User: A tryptophan sits on a strand of my target, S-adenosylmethionine decarboxylase, beside a helix and the end of the chain. A nanobody is modelled against that site.

Target sequence: MIYHKHLLVNAKVNNPINTEESGIEFLKNLVNQINMKIIKGPFASYVDAPGNRGLTAIVMIETSHIAFHIWDELDPALIQFDLYTCGQLDLDAVLKTFGSQFDIKEIDWVLFDRESGFVVEAQSS

Starting nanobody: QVQLVESGGGSVQAGGSLRLSCAASGSISSIRLLGWFRQAPGKEREGVAALDIDLGLKYYANSVKGRFTVSLDNAKNTVYLQMNSLKPEDTALYYCAASLGPVSRPRRPSYYAYWGQGTQVTVSA

Backbone model:
């Protein structure tokens, strides 16, 4: 069976990741916690543009991709996170990994079923 | 199987603070979510805050972010809603609610199976 799951997370955190190595380690840990397989990467790059500084990291998984960006000039820092998979998604494992990694001040998320448009399967609101 | 009793409501002037309590009893070991909801006259019941007990994640409506805080005292089986910087728009009957299911819509009333009888909060200008 082919799924079309798309999780978007917006979070504000006190302890952002701001090194490429830590971003890569976060993605490796996340992929392991959700029982998925990496096929390429992870790759990370720190964008050093005043007013837009932050870390971008991505990984290709067997069932699609995960990406995030952390904007560390804000206090608390802003995380935008994107996980798409054609497999099953363990939402609890993703949220647990976020809660273990970050001191979360605010979090909002939505899980879409994208097979026939954008149908909300679950959401924080 | 789960009984919820709210307390701590009352009247306060705008800018003031109140702390609501919700004592849980019965089959409480299986509770996944504890939520606070409110209903103003003529309006639909709306989610104000929720706590995911398993993951420790807290969810807030945009209208109360930065002003309200949800917390849990496990020893007393009591969930609290600390309400600071109160506004007349916060006037409502406040309910405590519990859900046993997986996290899907932590701020939606229809997701919750167990409800208290409510405590009135009135904020005067």
């Amino acid at each position: 069976m082919i799924y079309h799951k798309h999780l978007l997370v917006n979070a504000k955190v006190n302890n952002p990741i701001n090194t490429e190595e830590s971003g890569i380690e976060f993605l490796k840990n996340l992929v392991n916690q959700i029982n998925m397989k990496i096929i390429k990467g992870p790759f990370a790059s720190y964008v050093d543009a005043p007013g837009n500084r932050g870390l971008t990291a991505i990984v290709m998984i067997e069932t699609s991709h995960i990406a995030f960006h952390i904007w560390d000039e804000l206090d608390p820092a802003l995380i935008q996170f994107d996980l798409y998979t054609c497999g099953q998604l363990d939402l609890d494992a993703v949220l647990k990994t976020f809660g273990s990694q970050f001191d979360i001040k605010e979090i909002d998320w939505v899980l879409f079923d994208r097979e026939s448009g954008f149908v909300v399967e679950a959401q924080s609101s | 199987q789960v009984q919820l009793v709210e307390s701590g409501g009352g009247s306060v002037q705008a800018g003031g603070s109140l702390r609501l309590s919700c004592a849980a009893s019965g089959s409480i070991s299986s509770i996944r979510l504890l939520g606070w909801f409110r209903q103003a006259p003529g309006k639909e019941r709306e989610g104000v805050a929720a706590l995911d007990i398993d993951l420790g994640l807290k969810y807030y409506a945009n209208s109360v972010k930065g002003r309200f805080t949800v917390s849990l005292d496990n020893a007393k089986n009591t969930v609290y809603l600390q309400m600071n910087s109160l506004k007349p728009e916060d006037t409502a009957l406040y309910y405590c609610a519990a859900s046993l299911g997986p996290v899907s819509r932590p701020r939606r009333p229809s997701y919750y199976a167990y409800w208290g009888q409510g405590t009135q909060v009135t904020v005067s200008a």

How do they meet?

Model: The structures and all effects on binding here are computed, not measured. Numbering is sequential along each chain, without an antibody scheme.

The tryptophan is target W109, contacted by the nanobody's Y59 and V103. Binder R32, L55 and L57 meet the target's helix, framework K65 forms salt bridges with target E106 and D108, and CDR3 runs along target Q123 to S125. Each design is compared with the parent sequence, the best so far.

User: What does L55->R do in the binder's CDR2?

Model: It ranks far worse. L55 rests against target L95 and K96 on the helix, whereas the arginine design has no reliable pose. A positive charge probably suits neither the hydrophobic leucine nor the positive lysine.

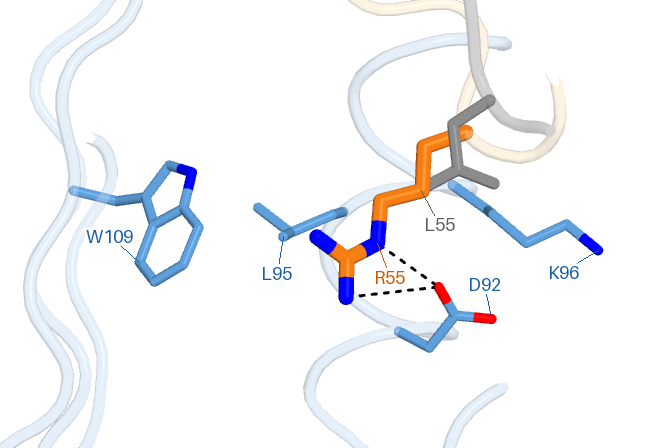
L55->R near target D92, L95, K96 and W109, with the old side chain gray, the new one orange and target residues blue. Here and below, any dashes link polar atoms that lie close in one sampled model; the text goes by what most predictions agree on, which may be fewer bonds.

User: And Y59->L + R105->S, in CDR2 and CDR3?

Model: The pair underperforms in silico. Y59 lies against target I107, W109 and S124 and hydrogen-bonds to W109, while R105 only grazes target V120, E121, Q123 and S125. With both replaced, the placement becomes uncertain. Leucine lacks tyrosine's ring and hydroxyl, but either mutation could be responsible.

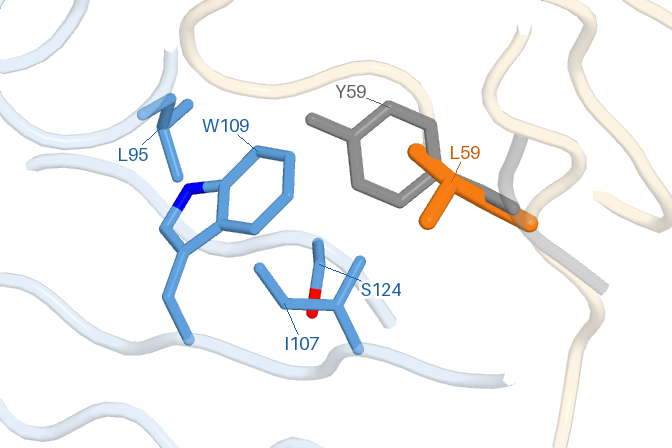
Y59->L with target L95, I107, W109 and S124.

User: How does R107->H in CDR3 fare?

Model: Its rank is essentially unchanged, so the parent sequence stays. Histidine leans on target S125 as arginine does, suggesting that this contact does not need a full positive charge.

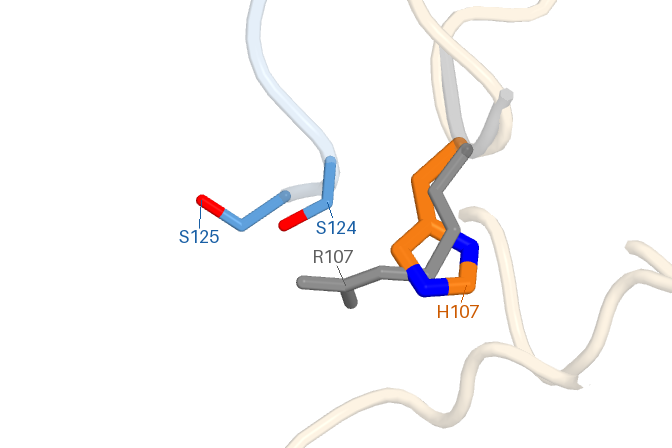
R107->H beside target S124 and S125.

User: What about S104->Y in the same loop?

Model: This design ranks about level and is not kept. The backbone hydrogen bond to target Q123 survives, and the ring adds contact with target A122. Meanwhile binder K65 loses its salt bridge to target E106, and binder V103 leaves target W109. The gain and losses may cancel.

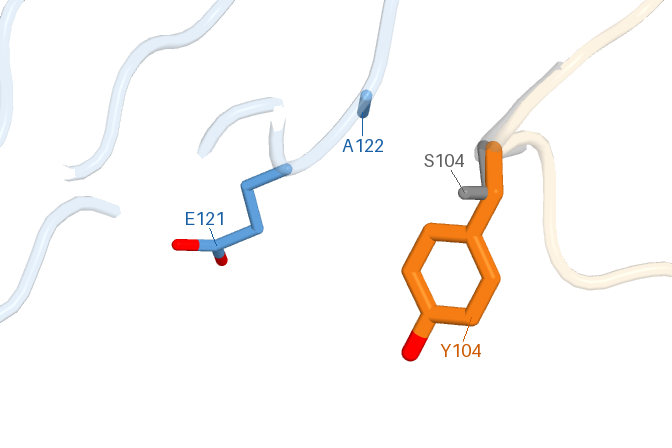
S104->Y beside target E121 and A122.

User: What happens with R32->T in CDR1?

Model: It ranks worse. R32 forms a salt bridge with target D92 on the helix, and the threonine design cannot be placed with confidence. Short and neutral, threonine presumably cannot replace that charge pairing.

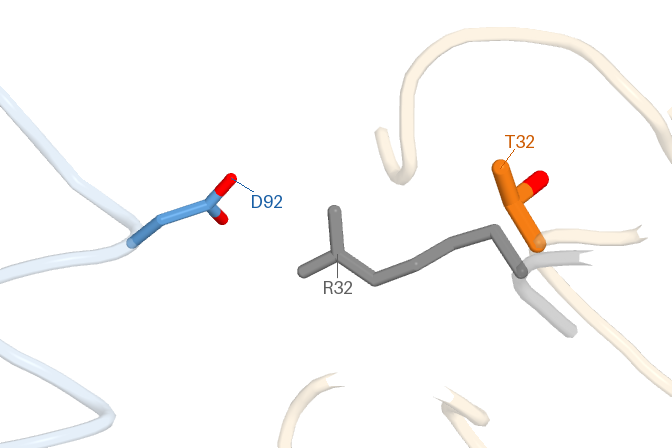
R32->T with target D92.

User: And P106->M in CDR3?

Model: That underperforms in silico by a wide margin. Proline sits against target S124, while methionine yields no dependable model of the complex. Its long, flexible side chain may fit poorly so close to the target's chain.

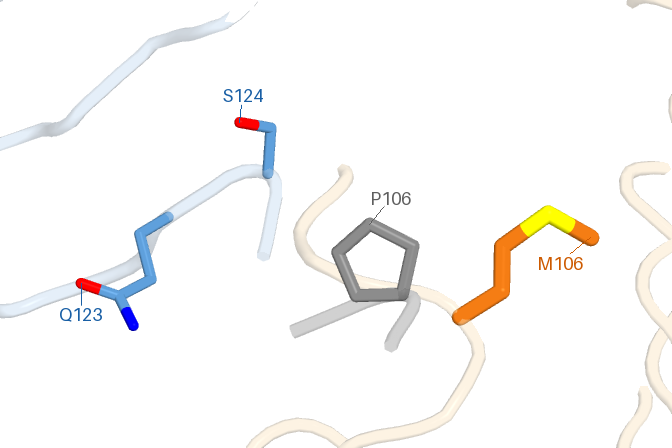
P106->M near target Q123 and S124.

User: How about R107->L?

Model: Leucine ranks better, and this design becomes the parent sequence. It touches target S125 just as arginine does, so the contacts alone do not explain the gain. A smaller, nonpolar side chain may settle there more easily.

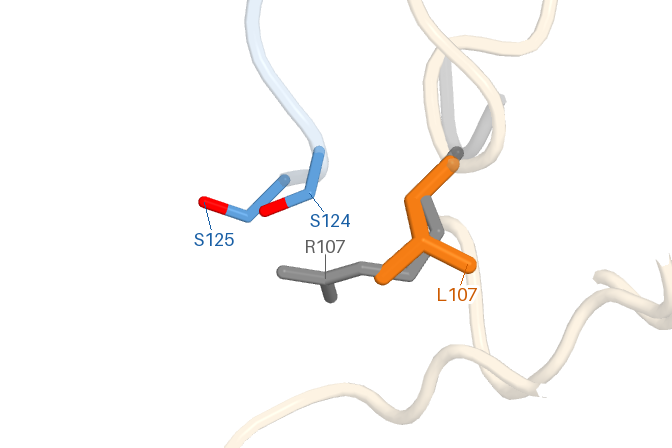
R107->L beside target S124 and S125.

User: What comes of Y59->S + R105->V?

Model: Together they rank far worse. In the parent sequence, Y59 has its contacts around target W109, and R105 now hydrogen-bonds to the backbone of target V120. The new design has no trustworthy pose. Both side chains shrink considerably, and their effects cannot be separated.

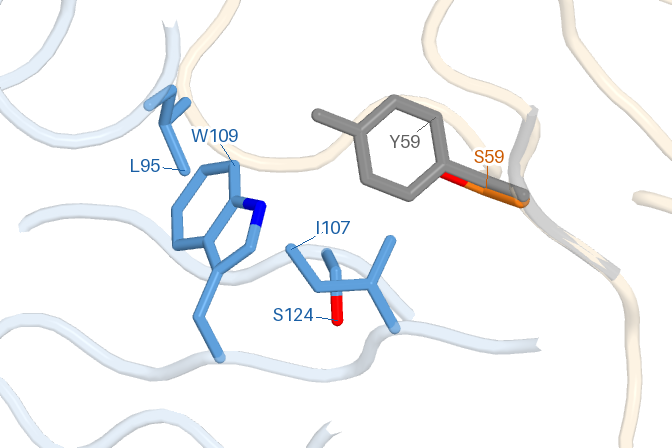
Y59->S, laid onto the earlier design's pose, with target L95, I107, W109 and S124.

User: Does R108->H in CDR3 change anything?

Model: The ranking hardly moves, and the mutation is left behind. Arginine only brushes target Q123, and histidine makes no lasting contact. Binder R105 trades its bond to target V120 for one to the S125 backbone and contact with Q123, while binder S104 meets target A122. The salt bridge from binder K65 to target E106 goes, as does binder V103's contact with target W109. The rearrangement appears to bring no net benefit.

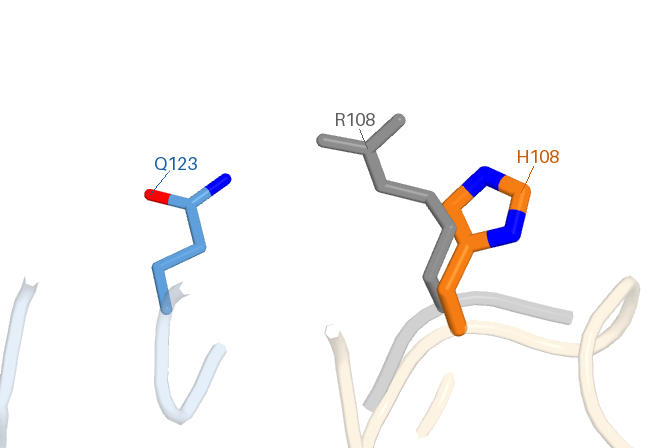
R108->H near target Q123.

User: And R105->T alone?

Model: It ranks far worse. Arginine hydrogen-bonds to the backbone of target V120, but with threonine no convincing pose emerges. A short side chain probably cannot reach along this strand. Shortening residue 105 might therefore also account for the poor results of both Y59 designs.

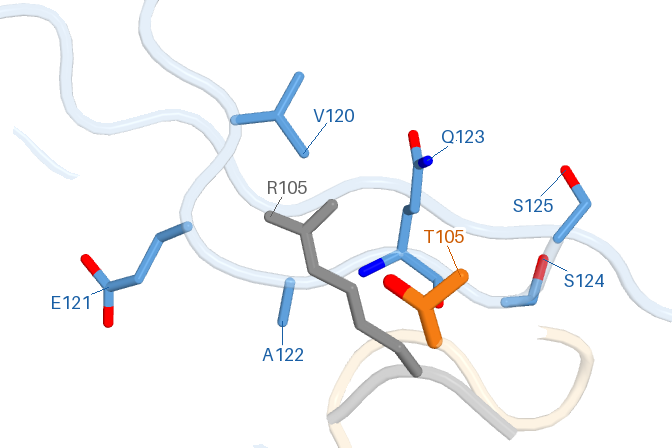
R105->T, laid onto the earlier design's pose, with target V120 through S125.

User: What does S104->P do?

Model: It ties with the parent sequence, more or less, and is not adopted. Proline touches target A122 and keeps the backbone bond to target Q123. Since proline has no amide hydrogen, that bond presumably uses its carbonyl. Binder K65 loses contact with target E106, and binder V103 with target W109.

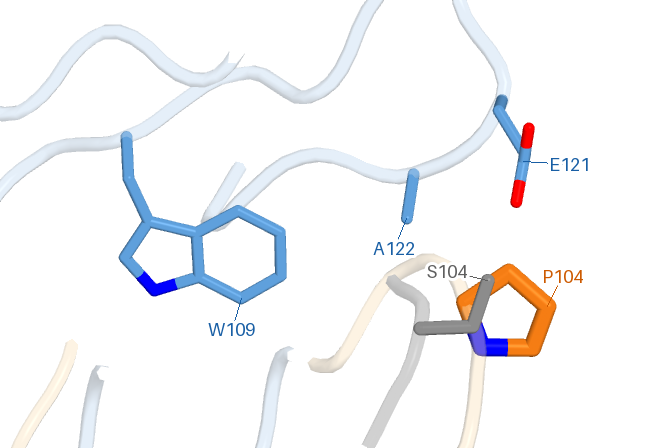
S104->P with target W109, E121 and A122.

User: And S104->L?

Model: Again the rank is about the same, and serine stays. The backbone bond to target Q123 persists. Binder L55 gains contact with target D92, and binder R105 exchanges its bond to target V120 for contact with Q123. Position 104 seems to work through its backbone, largely regardless of side chain.

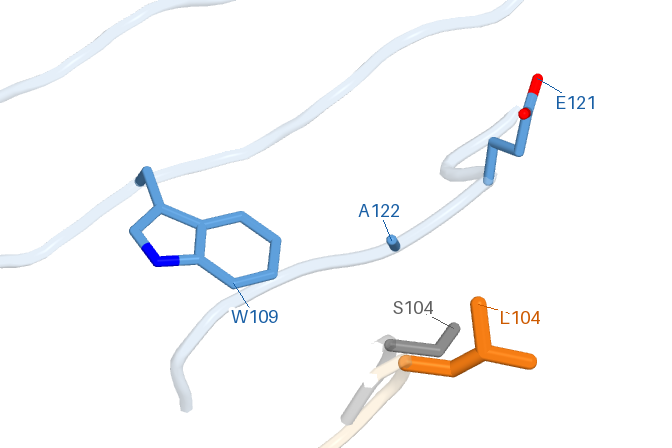
S104->L with target W109, E121 and A122.

User: What is the effect of L107->Q?

Model: Glutamine underperforms badly in silico. Leucine rests on target S125, whereas this design has no well-defined placement. Losing a nonpolar side chain may contribute, but arginine and histidine both keep the contact, so polarity alone cannot explain so large a drop.

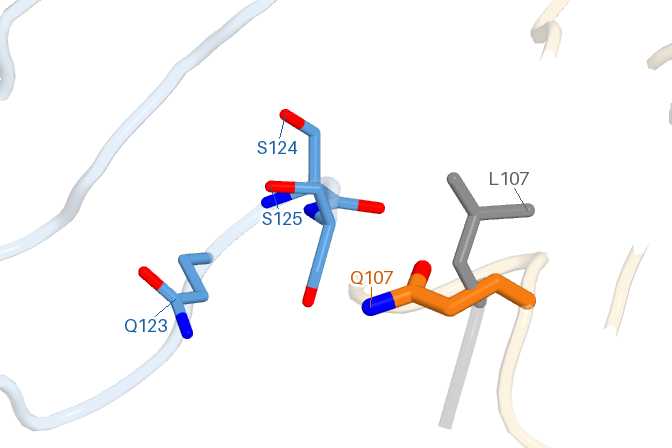
L107->Q near target Q123, S124 and S125.

User: How does L55->V + L107->F compare?

Model: The combination ranks worse. Valine still meets target L95 and K96, and phenylalanine still meets target S125, so the contacts reveal no cause. Valine could be too short or phenylalanine too bulky, but neither is tested alone.

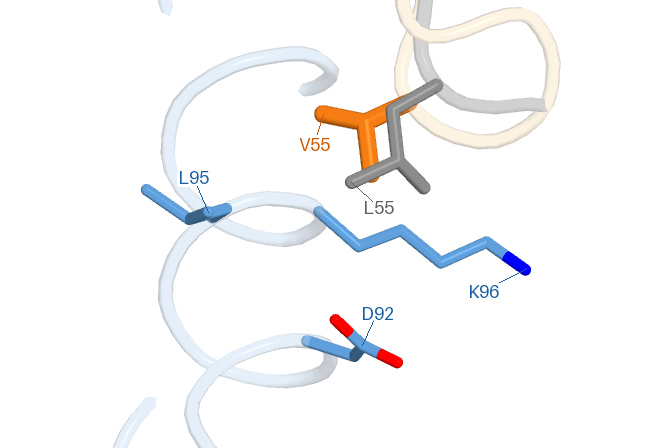
L55->V with target D92, L95 and K96.

User: What about P106->V?

Model: This one outperforms the parent sequence in silico and replaces it. Valine keeps proline's contact with target S124 and adds a backbone hydrogen bond to target Q123. Binder R105 gains a bond to the backbone of target E121 and contact with Q123, although binder K65 loses its salt bridge to target E106.

Replacing proline frees a backbone NH, but methionine does that too. Valine's compact, branched shape, well suited to strands, is the likely difference.

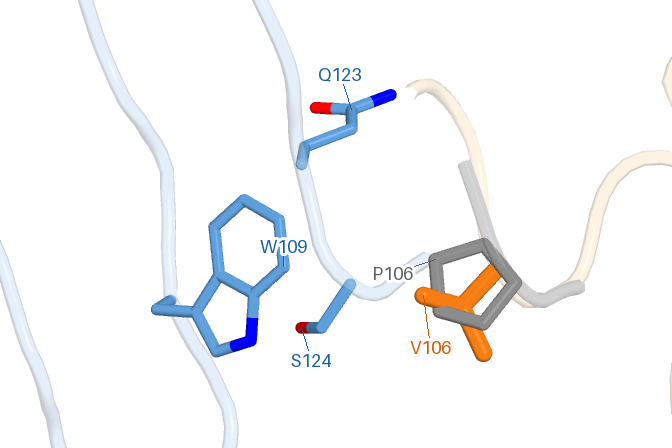
P106->V with target W109, Q123 and S124.

User: And I53->L + R105->F, in CDR2 and CDR3?

Model: The design ranks better and becomes the parent sequence. Residue 53 has no stable target contact before or after. At 105, arginine's hydrogen bonds to the backbone of target V120 and E121 give way to a ring lying along V120, E121, A122 and Q123. Binder V106 also reaches target W109. Broad packing by phenylalanine is a plausible cause, though an indirect contribution from L53 cannot be excluded.

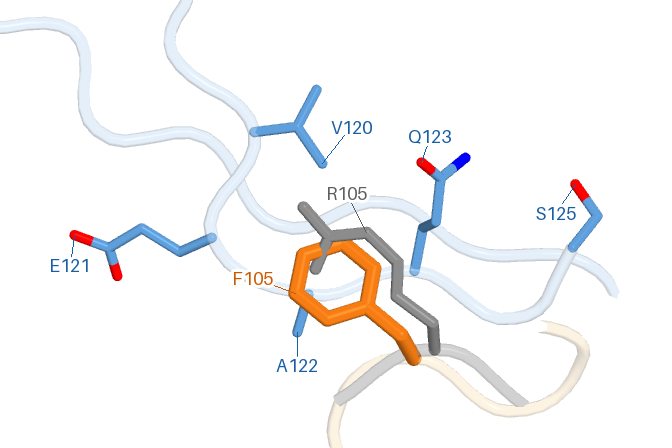
R105->F with target V120, E121, A122, Q123 and S125.

User: Which design is best overall?

Model: The one carrying I53->L + R105->F + P106->V + R107->L. It ranks far better than the start, and its interface is predicted with confidence.

Final nanobody: QVQLVESGGGSVQAGGSLRLSCAASGSISSIRLLGWFRQAPGKEREGVAALDLDLGLKYYANSVKGRFTVSLDNAKNTVYLQMNSLKPEDTALYYCAASLGPVSFVLRPSYYAYWGQGTQVTVSA

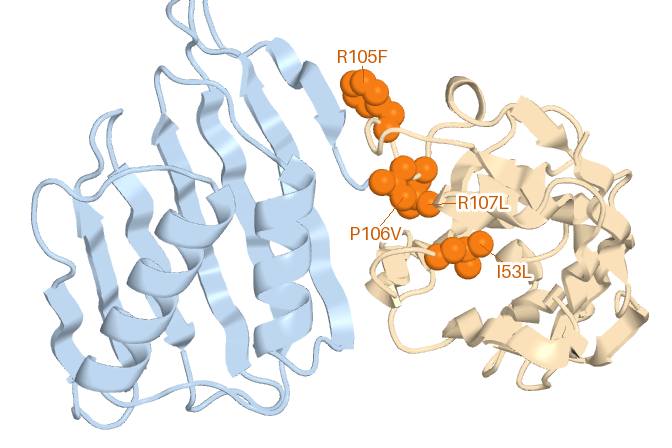
The final complex, with the target pale blue, the binder pale orange and side chains that differ from the start as orange spheres.

User: So what does this target want from a binder?

Model: The predictions favor a CDR3 that pairs with the backbone of target Q123 and lays nonpolar side chains along the end of the target's chain. In the binder, that means a large residue at 105, such as phenylalanine, compact valine at 106 and leucine at 107. Position 104 accepts varied side chains, and 108 tolerates histidine, although R108 hydrogen-bonds to target Q123 in the final model.

At the helix, they favor binder R32 opposite target D92 and leucine at binder 55 against target L95 and K96. Binder Y59 and V103 cover target W109, binder L57 meets target L95, and binder K65 pairs with target D108, though none of these is tested alone.

The binder changes to avoid, as modelled, are arginine at 55, threonine at 32, methionine at 106, glutamine at 107 and a short side chain at 105.